Biochemist: What is the target, and where is the site?

Structural biologist: It is ClpS, an ATP-dependent Clp protease adaptor from Planctomycetota, possibly just one domain of it. Our nanobody faces a largely helical surface.

Biochemist: The target sequence is: MSSHSPVTPTVPKEPRFVIPKDRSRPSSKEALPPWVVMLHDDEVNEMGFVCEVLCAVTALNLPTAFTVMLKAHRHGESVVTRTHREYGELLAERLIDEGLCVSLRKL

The starting nanobody, numbered sequentially rather than by an antibody scheme, is: QVQLVESGGGLVQPGGSLRLSCAASRSILSRYAVGWYRQAPGKERESVASHLIDSLIFYADSVKGRFTISRDNAKNTVYLQMNSLKPEDTAVYYCTTINVETIEESWGQGTQVTVSS

Here is the predicted structure of the unmutated complex.
Amino acid sequence: MSSHSPVTPTVPKEPRFVIPKDRSRPSSKEALPPWVVMLHDDEVNEMGFVCEVLCAVTALNLPTAFTVMLKAHRHGESVVTRTHREYGELLAERLIDEGLCVSLRKL
Amino acid sequence: QVQLVESGGGLVQPGGSLRLSCAASRSILSRYAVGWYRQAPGKERESVASHLIDSLIFYADSVKGRFTISRDNAKNTVYLQMNSLKPEDTAVYYCTTINVETIEESWGQGTQVTVSS
């Protein structure tokens, strides 16, 4: 039985996202750097709530959101979507505001 | 792992009804989410209805109020009741399952539904 306790670094509230005034185009050297919004397993939210939030915030339909949630439960984490940094930051902020444990990661 | 066999498809007039059945080769009780997908010629496959765990049920907007998914766990069978059928419902319908512990997916071979006058 794991004795791991949730660590505060995944807190639901992060600093307010500030939209940069200087939007940089991706460099041609890294035309498609994949950013991923990751859902992490948690023991607070019920499965139905997680799925509803994923559908409300992202373009996922319910069966896809259910699969994402299952993978997070089974493997500890799951990719919600791959996107560009700015959109990924927006999605992650909104998901965190709804109480999900998410992070943004460059692959 | 789980073998799925669909039946109940066929030709039906607009406004008619069909009931699709999907027999599973083993128990699909609490360990499986089940669903129906469909694919029309030249179109992408789309989810139609899902009976997920914890009584979570999904219907595509195009079928809400007309289609009902159910399952009979004693018979290891999933059903799709299709009422008020429209020509745009014409497709091959596939039964699917997902083992919620292993995330293993299974798909049937499909059954044709044709709605035409």

How do they meet?

Structural biologist: All structures and outcomes here are computed, not measured. The binder's CDR2 loop covers target Leu62, Pro63 and Phe66, while CDR3 reaches toward target Leu70, Lys71 and Arg74. Each candidate is compared with the parent sequence, the best design so far.

Biochemist: What does I98L+N99D+V100L do in CDR3?

Structural biologist: Computed binding goes up. Binder Leu98 rests against target Phe66 and Leu70, where isoleucine only grazed the surface. Leu100 keeps Phe66, gives up Leu70 and makes a backbone hydrogen bond to target Arg74, replacing one from binder Glu101. Asp99 hardly participates. No mutation can take sole credit, and all three enter the parent sequence.

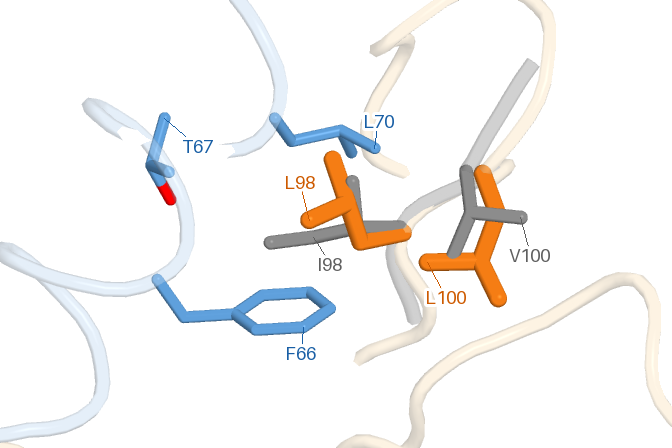
V100L and I98L beside target Phe66, Thr67 and Leu70, with old side chains gray, new ones orange and target residues blue. The close-ups each come from a single predicted structure, whose polar contacts are dashed; the description keeps to bonds found in a majority of the models.

Biochemist: And F58E+L98I+L100N?

Structural biologist: It underperforms badly in silico, with no reliable binding pose. Binder Phe58 lay against target Asn61, Leu62 and Pro63, and both leucines against Phe66. Putting a charge and an amide on these mostly nonpolar patches is the likely problem.

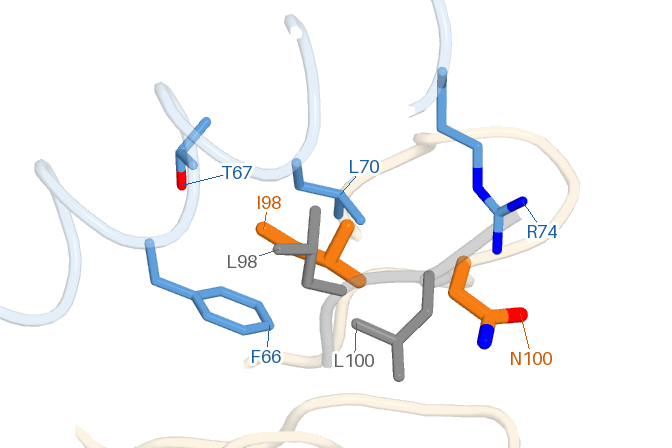
L98I and L100N, overlaid on the parent's pose, near target Phe66, Thr67, Leu70 and Arg74.

Biochemist: What about L100W?

Structural biologist: It is predicted to be tolerated. Tryptophan still meets target Phe66, although the backbone bond to Arg74 goes. There seems to be room for a ring, but no benefit, so leucine stays.

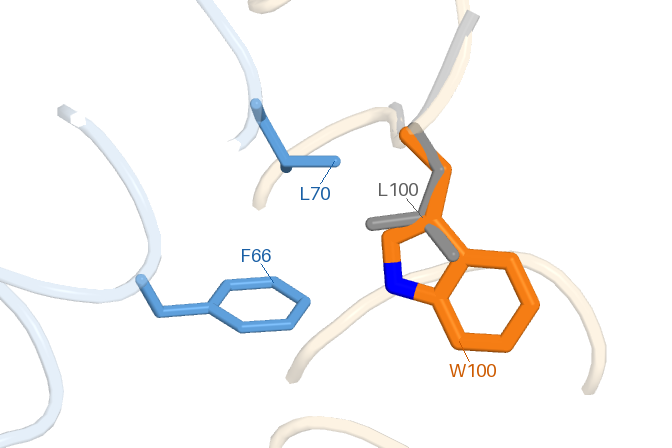
L100W beside target Phe66 and Leu70.

Biochemist: How does I28P+I53L+F58Y fare?

Structural biologist: It outperforms the parent sequence in silico and replaces it. In CDR2, Leu53 adds target Met47 to its Phe66 contact, and Tyr58 holds Leu62 and Pro63. Unchanged binder Leu56 picks up target Gly48 and Cys51, while Pro28 in CDR1 makes no lasting contact. Better nonpolar packing across CDR2 may explain it.

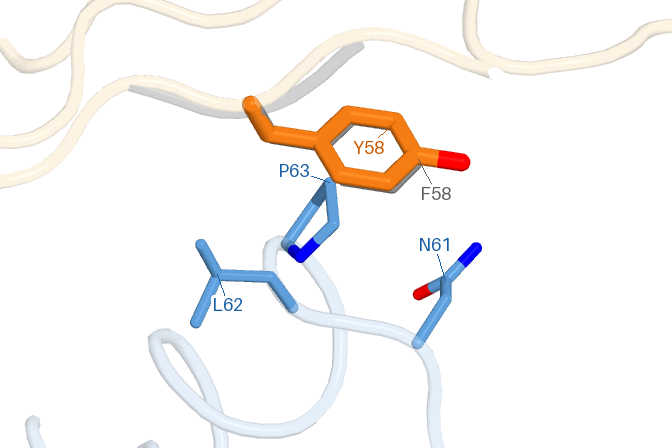
F58Y beside target Asn61, Leu62 and Pro63.

Biochemist: What happens with S50N+L53F+E101D?

Structural biologist: That is a predicted loss. Binder Asp101 gains a salt bridge to target Arg74, Asn50 leans on Pro63, and Phe53 keeps Met47 and Phe66. But binder Leu56 loses target Gly48, Cys51 and Phe66. An exposed salt bridge may not repay the lost hydrophobic contact.

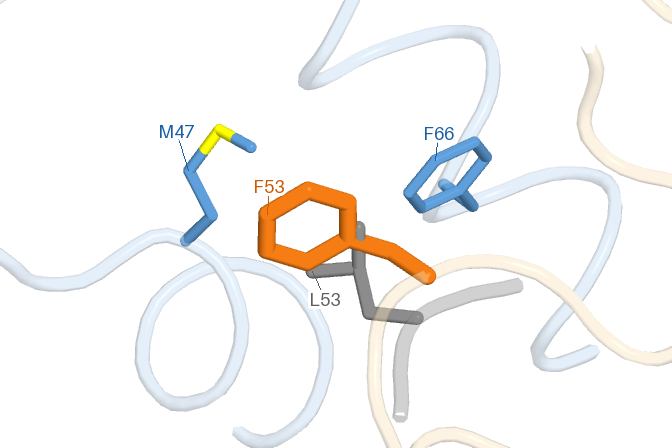
L53F beside target Met47 and Phe66.

Biochemist: And L56F+L100N+E101K?

Structural biologist: Computed binding goes down sharply. Binder Phe56 retains only target Gly48, losing Cys51, Leu62 and Phe66. Asn100 merely brushes the surface and lacks the backbone bond to target Arg74, near which Lys101 places a like charge. Any of these could contribute.

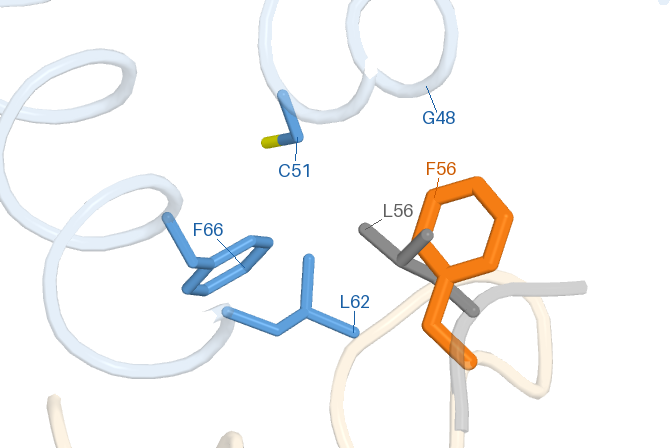
L56F among target Gly48, Cys51, Leu62 and Phe66.

Biochemist: What of L98I+E101T+I103Q?

Structural biologist: It is predicted to be very damaging, despite new hydrogen bonds from binder Thr101's backbone to target Arg74 and from Gln103 to the backbone of target Leu70. Binder positions 98 and 56 both lose Phe66. Glutamine also occupies a spot that held a nonpolar side chain, and shedding its water may cost more than its bond returns.

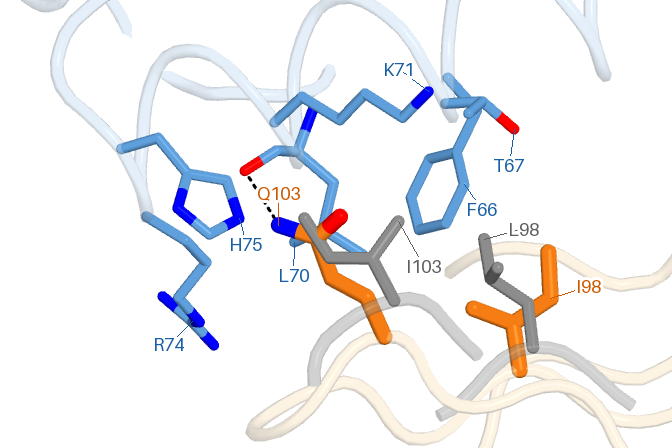
I103Q and L98I near target Phe66, Leu70, Lys71 and Arg74.

Biochemist: What does I103V do?

Structural biologist: It brings a predicted gain and joins the parent sequence. Valine keeps target Leu70, Lys71 and Arg74 and adds His75, even as CDR2 sheds contacts with target Met47, Cys51 and Leu62. The shorter side chain probably sits more snugly against this helix, where lysine and arginine offer nonpolar stems.

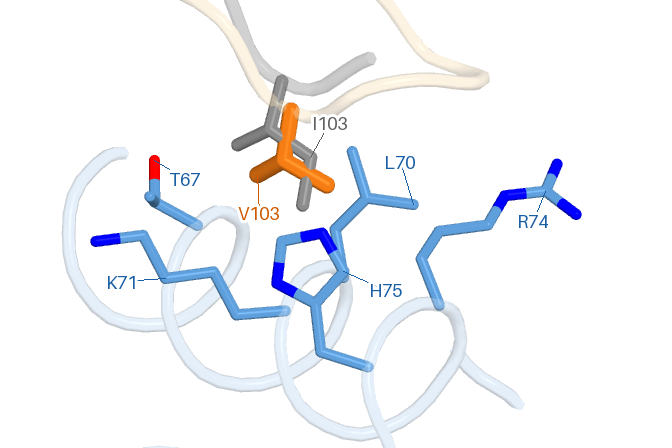
I103V beside target Leu70, Lys71, Arg74 and His75.

Biochemist: And A33P, in CDR1?

Structural biologist: Computed binding goes down steeply. Proline presses against target Phe66, which alanine only skimmed, so the contacts don't explain it. Its ring may strain the binder's backbone.

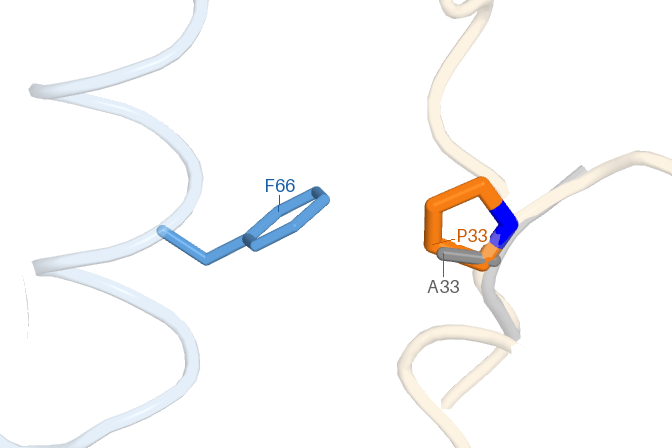
A33P beside target Phe66, with the old binder overlaid on the new pose.

Biochemist: How about L56V+I57W+L100F?

Structural biologist: It underperforms in silico. Binder Phe100 preserves leucine's contacts, and position 57 remains marginal. Val56, however, no longer reaches target Phe66, making that shortening a plausible cause.

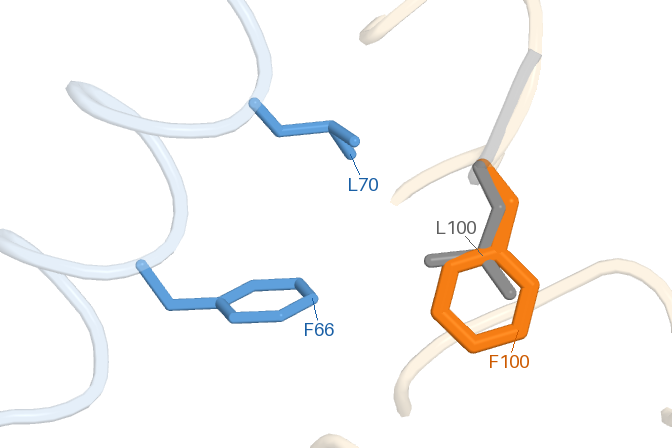
L100F beside target Phe66 and Leu70.

Biochemist: What comes of L53T+L100Y+V103W?

Structural biologist: A large predicted loss. The binder shifts, Thr53 lets go of target Phe66, and Tyr100 keeps Phe66 but lacks the bond to Arg74. Trp103 loses target Lys71 and His75, perhaps because it is too bulky for valine's place.

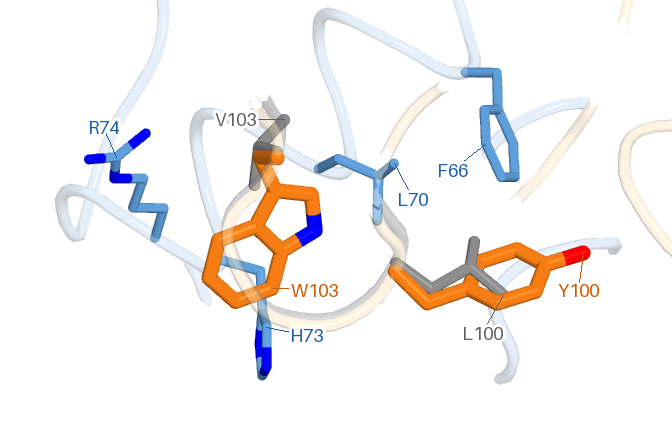
V103W and L100Y near target Phe66, Leu70, His73 and Arg74, with the old binder overlaid on the new pose.

Biochemist: And V103Y alone?

Structural biologist: It is predicted to be severely damaging, and no convincing pose emerges. This isolates position 103: the space that valine fills among target Leu70, Lys71, Arg74 and His75 appears too tight for a ring.

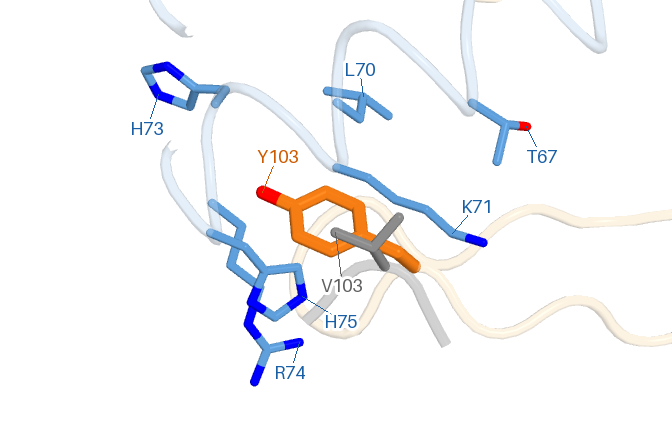
V103Y near target Leu70, Lys71, Arg74 and His75.

Biochemist: What about L52W+L53I+L56M?

Structural biologist: It underperforms heavily in silico, leaving the binder's placement uncertain. All three leucines touched target Phe66, and Leu52 also met Leu62 and Pro63. Earlier parents carried Ile53, so I suspect crowding by Trp52, though Met56 may contribute.

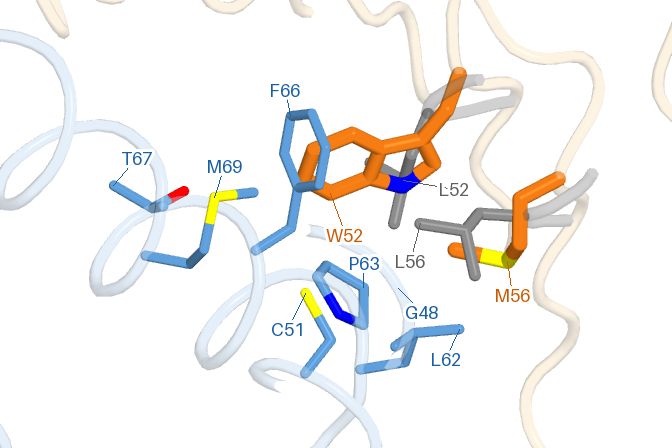
L52W and L56M, overlaid on the parent's pose, near target Leu62, Pro63 and Phe66.

Biochemist: How does L98P fare?

Structural biologist: Computed binding goes down drastically, without a dependable pose. Leucine spanned target Phe66, Thr67 and Leu70. Proline lacks that reach and also removes a backbone NH, which may distort the base of CDR3.

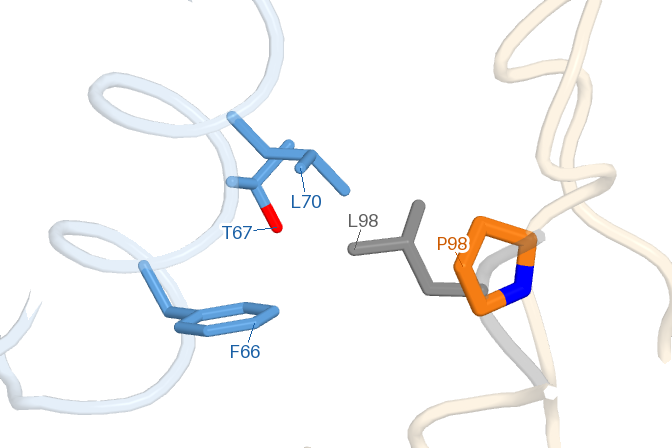
L98P, overlaid on the parent's pose, near target Phe66, Thr67 and Leu70.

Biochemist: And L52W+L53W+V103F?

Structural biologist: The predicted loss is large, and the complex cannot be modelled with confidence. Rings replace aliphatic side chains both around target Phe66 and beside His75. Overcrowding is likely, though I can't apportion it.

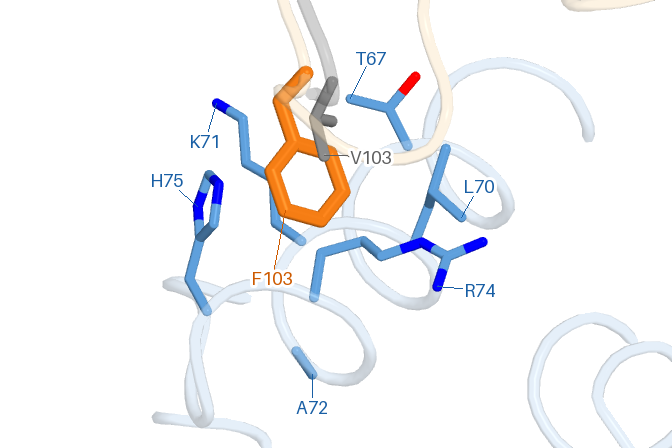
V103F, overlaid on the parent's pose, near target Leu70, Lys71, Arg74 and His75.

Biochemist: What does L53V+L98S+L100F do?

Structural biologist: Computed binding is about level, so the parent sequence stays. The binder moves, Ser98 hydrogen-bonds to target Thr67, and Phe100 covers Phe66, Thr67 and Leu70, much as Leu98 did. Val53 keeps Phe66, and binder Tyr37 bonds to the backbone of target Leu62. These may offset what binder Tyr58 and Val103 lose.

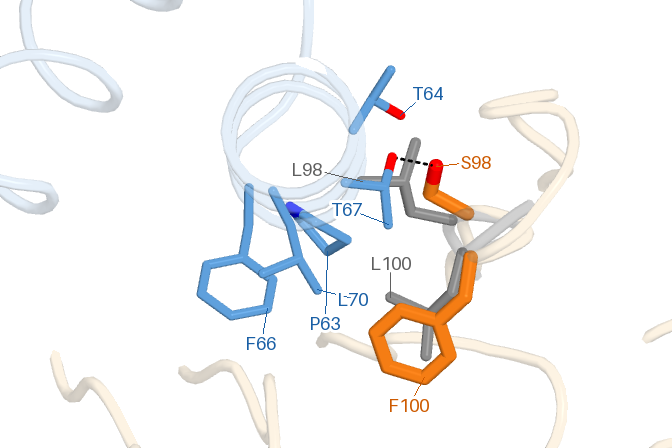
L98S and L100F near target Pro63, Phe66, Thr67 and Leu70, with the old binder overlaid on the new pose.

Biochemist: And L52F?

Structural biologist: It is predicted to be damaging. Phenylalanine touches the same target residues as leucine, Leu62, Pro63 and Phe66, so the contacts give no clear reason. A rigid ring may fit less well, consistent with the tryptophan candidates.

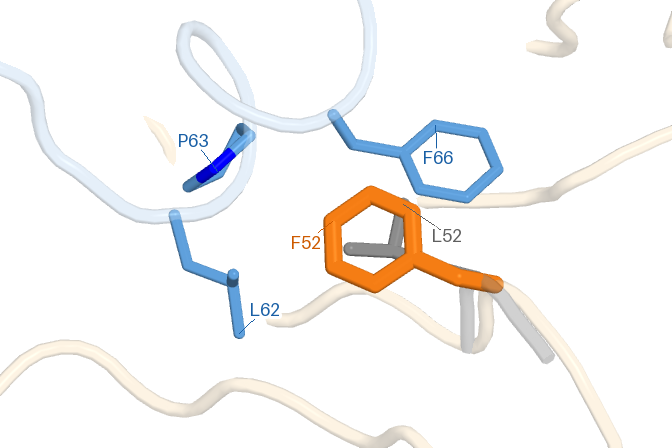
L52F beside target Leu62, Pro63 and Phe66, with the old binder overlaid on the new pose.

Biochemist: What about R31K+D54E+L98I?

Structural biologist: It performs much like the parent sequence in silico and is not kept. Binder positions 31 and 54 stay off the interface. Ile98 loses target Phe66 and only skims Thr67 and Leu70, which suggests that the earlier losses involving L98I owe more to the accompanying mutations.

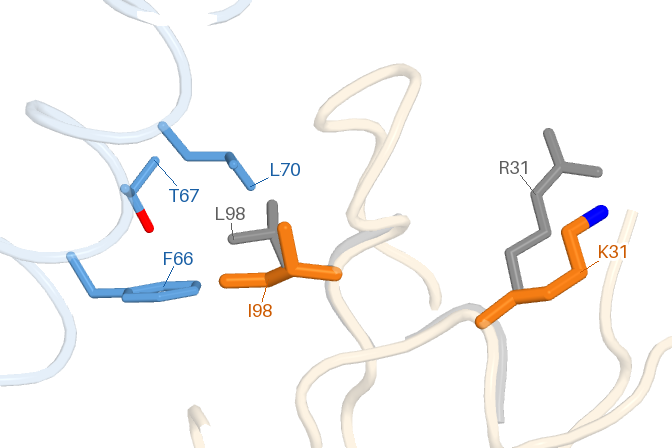
L98I and R31K, shown with target Phe66, Thr67 and Leu70.

Biochemist: And I57N?

Structural biologist: It is predicted to be tolerated, without displacing the parent sequence. Either side chain only brushes target Leu62, so polarity here probably costs little.

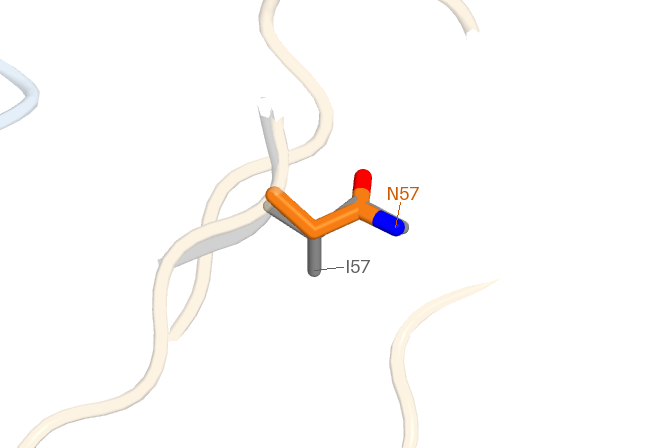
I57N, with no target residue close enough to be drawn.

Biochemist: Which design comes out best?

Structural biologist: The one carrying I28P+I53L+F58Y+I98L+N99D+V100L+I103V. It far outperforms the start in silico, with a confidently modelled interface. Its sequence is: QVQLVESGGGLVQPGGSLRLSCAASRSPLSRYAVGWYRQAPGKERESVASHLLDSLIYYADSVKGRFTISRDNAKNTVYLQMNSLKPEDTAVYYCTTLDLETVEESWGQGTQVTVSS

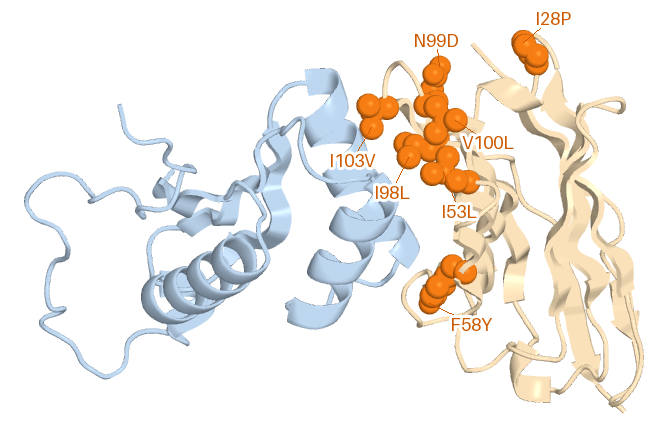
The final complex, with the target pale blue, the binder pale orange and side chains that differ from the start as orange spheres.

Biochemist: So what does this target want from a binder?

Structural biologist: The predictions favor nonpolar cover around target Phe66, supplied by leucines at binder positions 52, 53, 56, 98 and 100. They also favor an aromatic residue at 58 over target Asn61, Leu62 and Pro63, and a compact valine at 103 against target Leu70, Lys71, Arg74 and His75. Position 100, whose backbone bonds to target Arg74, can accept a ring, while 98 allows some substitution and 57 tolerates asparagine.

They disfavor rings at 52 and 103 and proline at 33 or 98. Less certainly, since the mutations come in groups, they disfavor glutamate at 58, asparagine at 100, and trading nonpolar packing for extra hydrogen bonds or a salt bridge.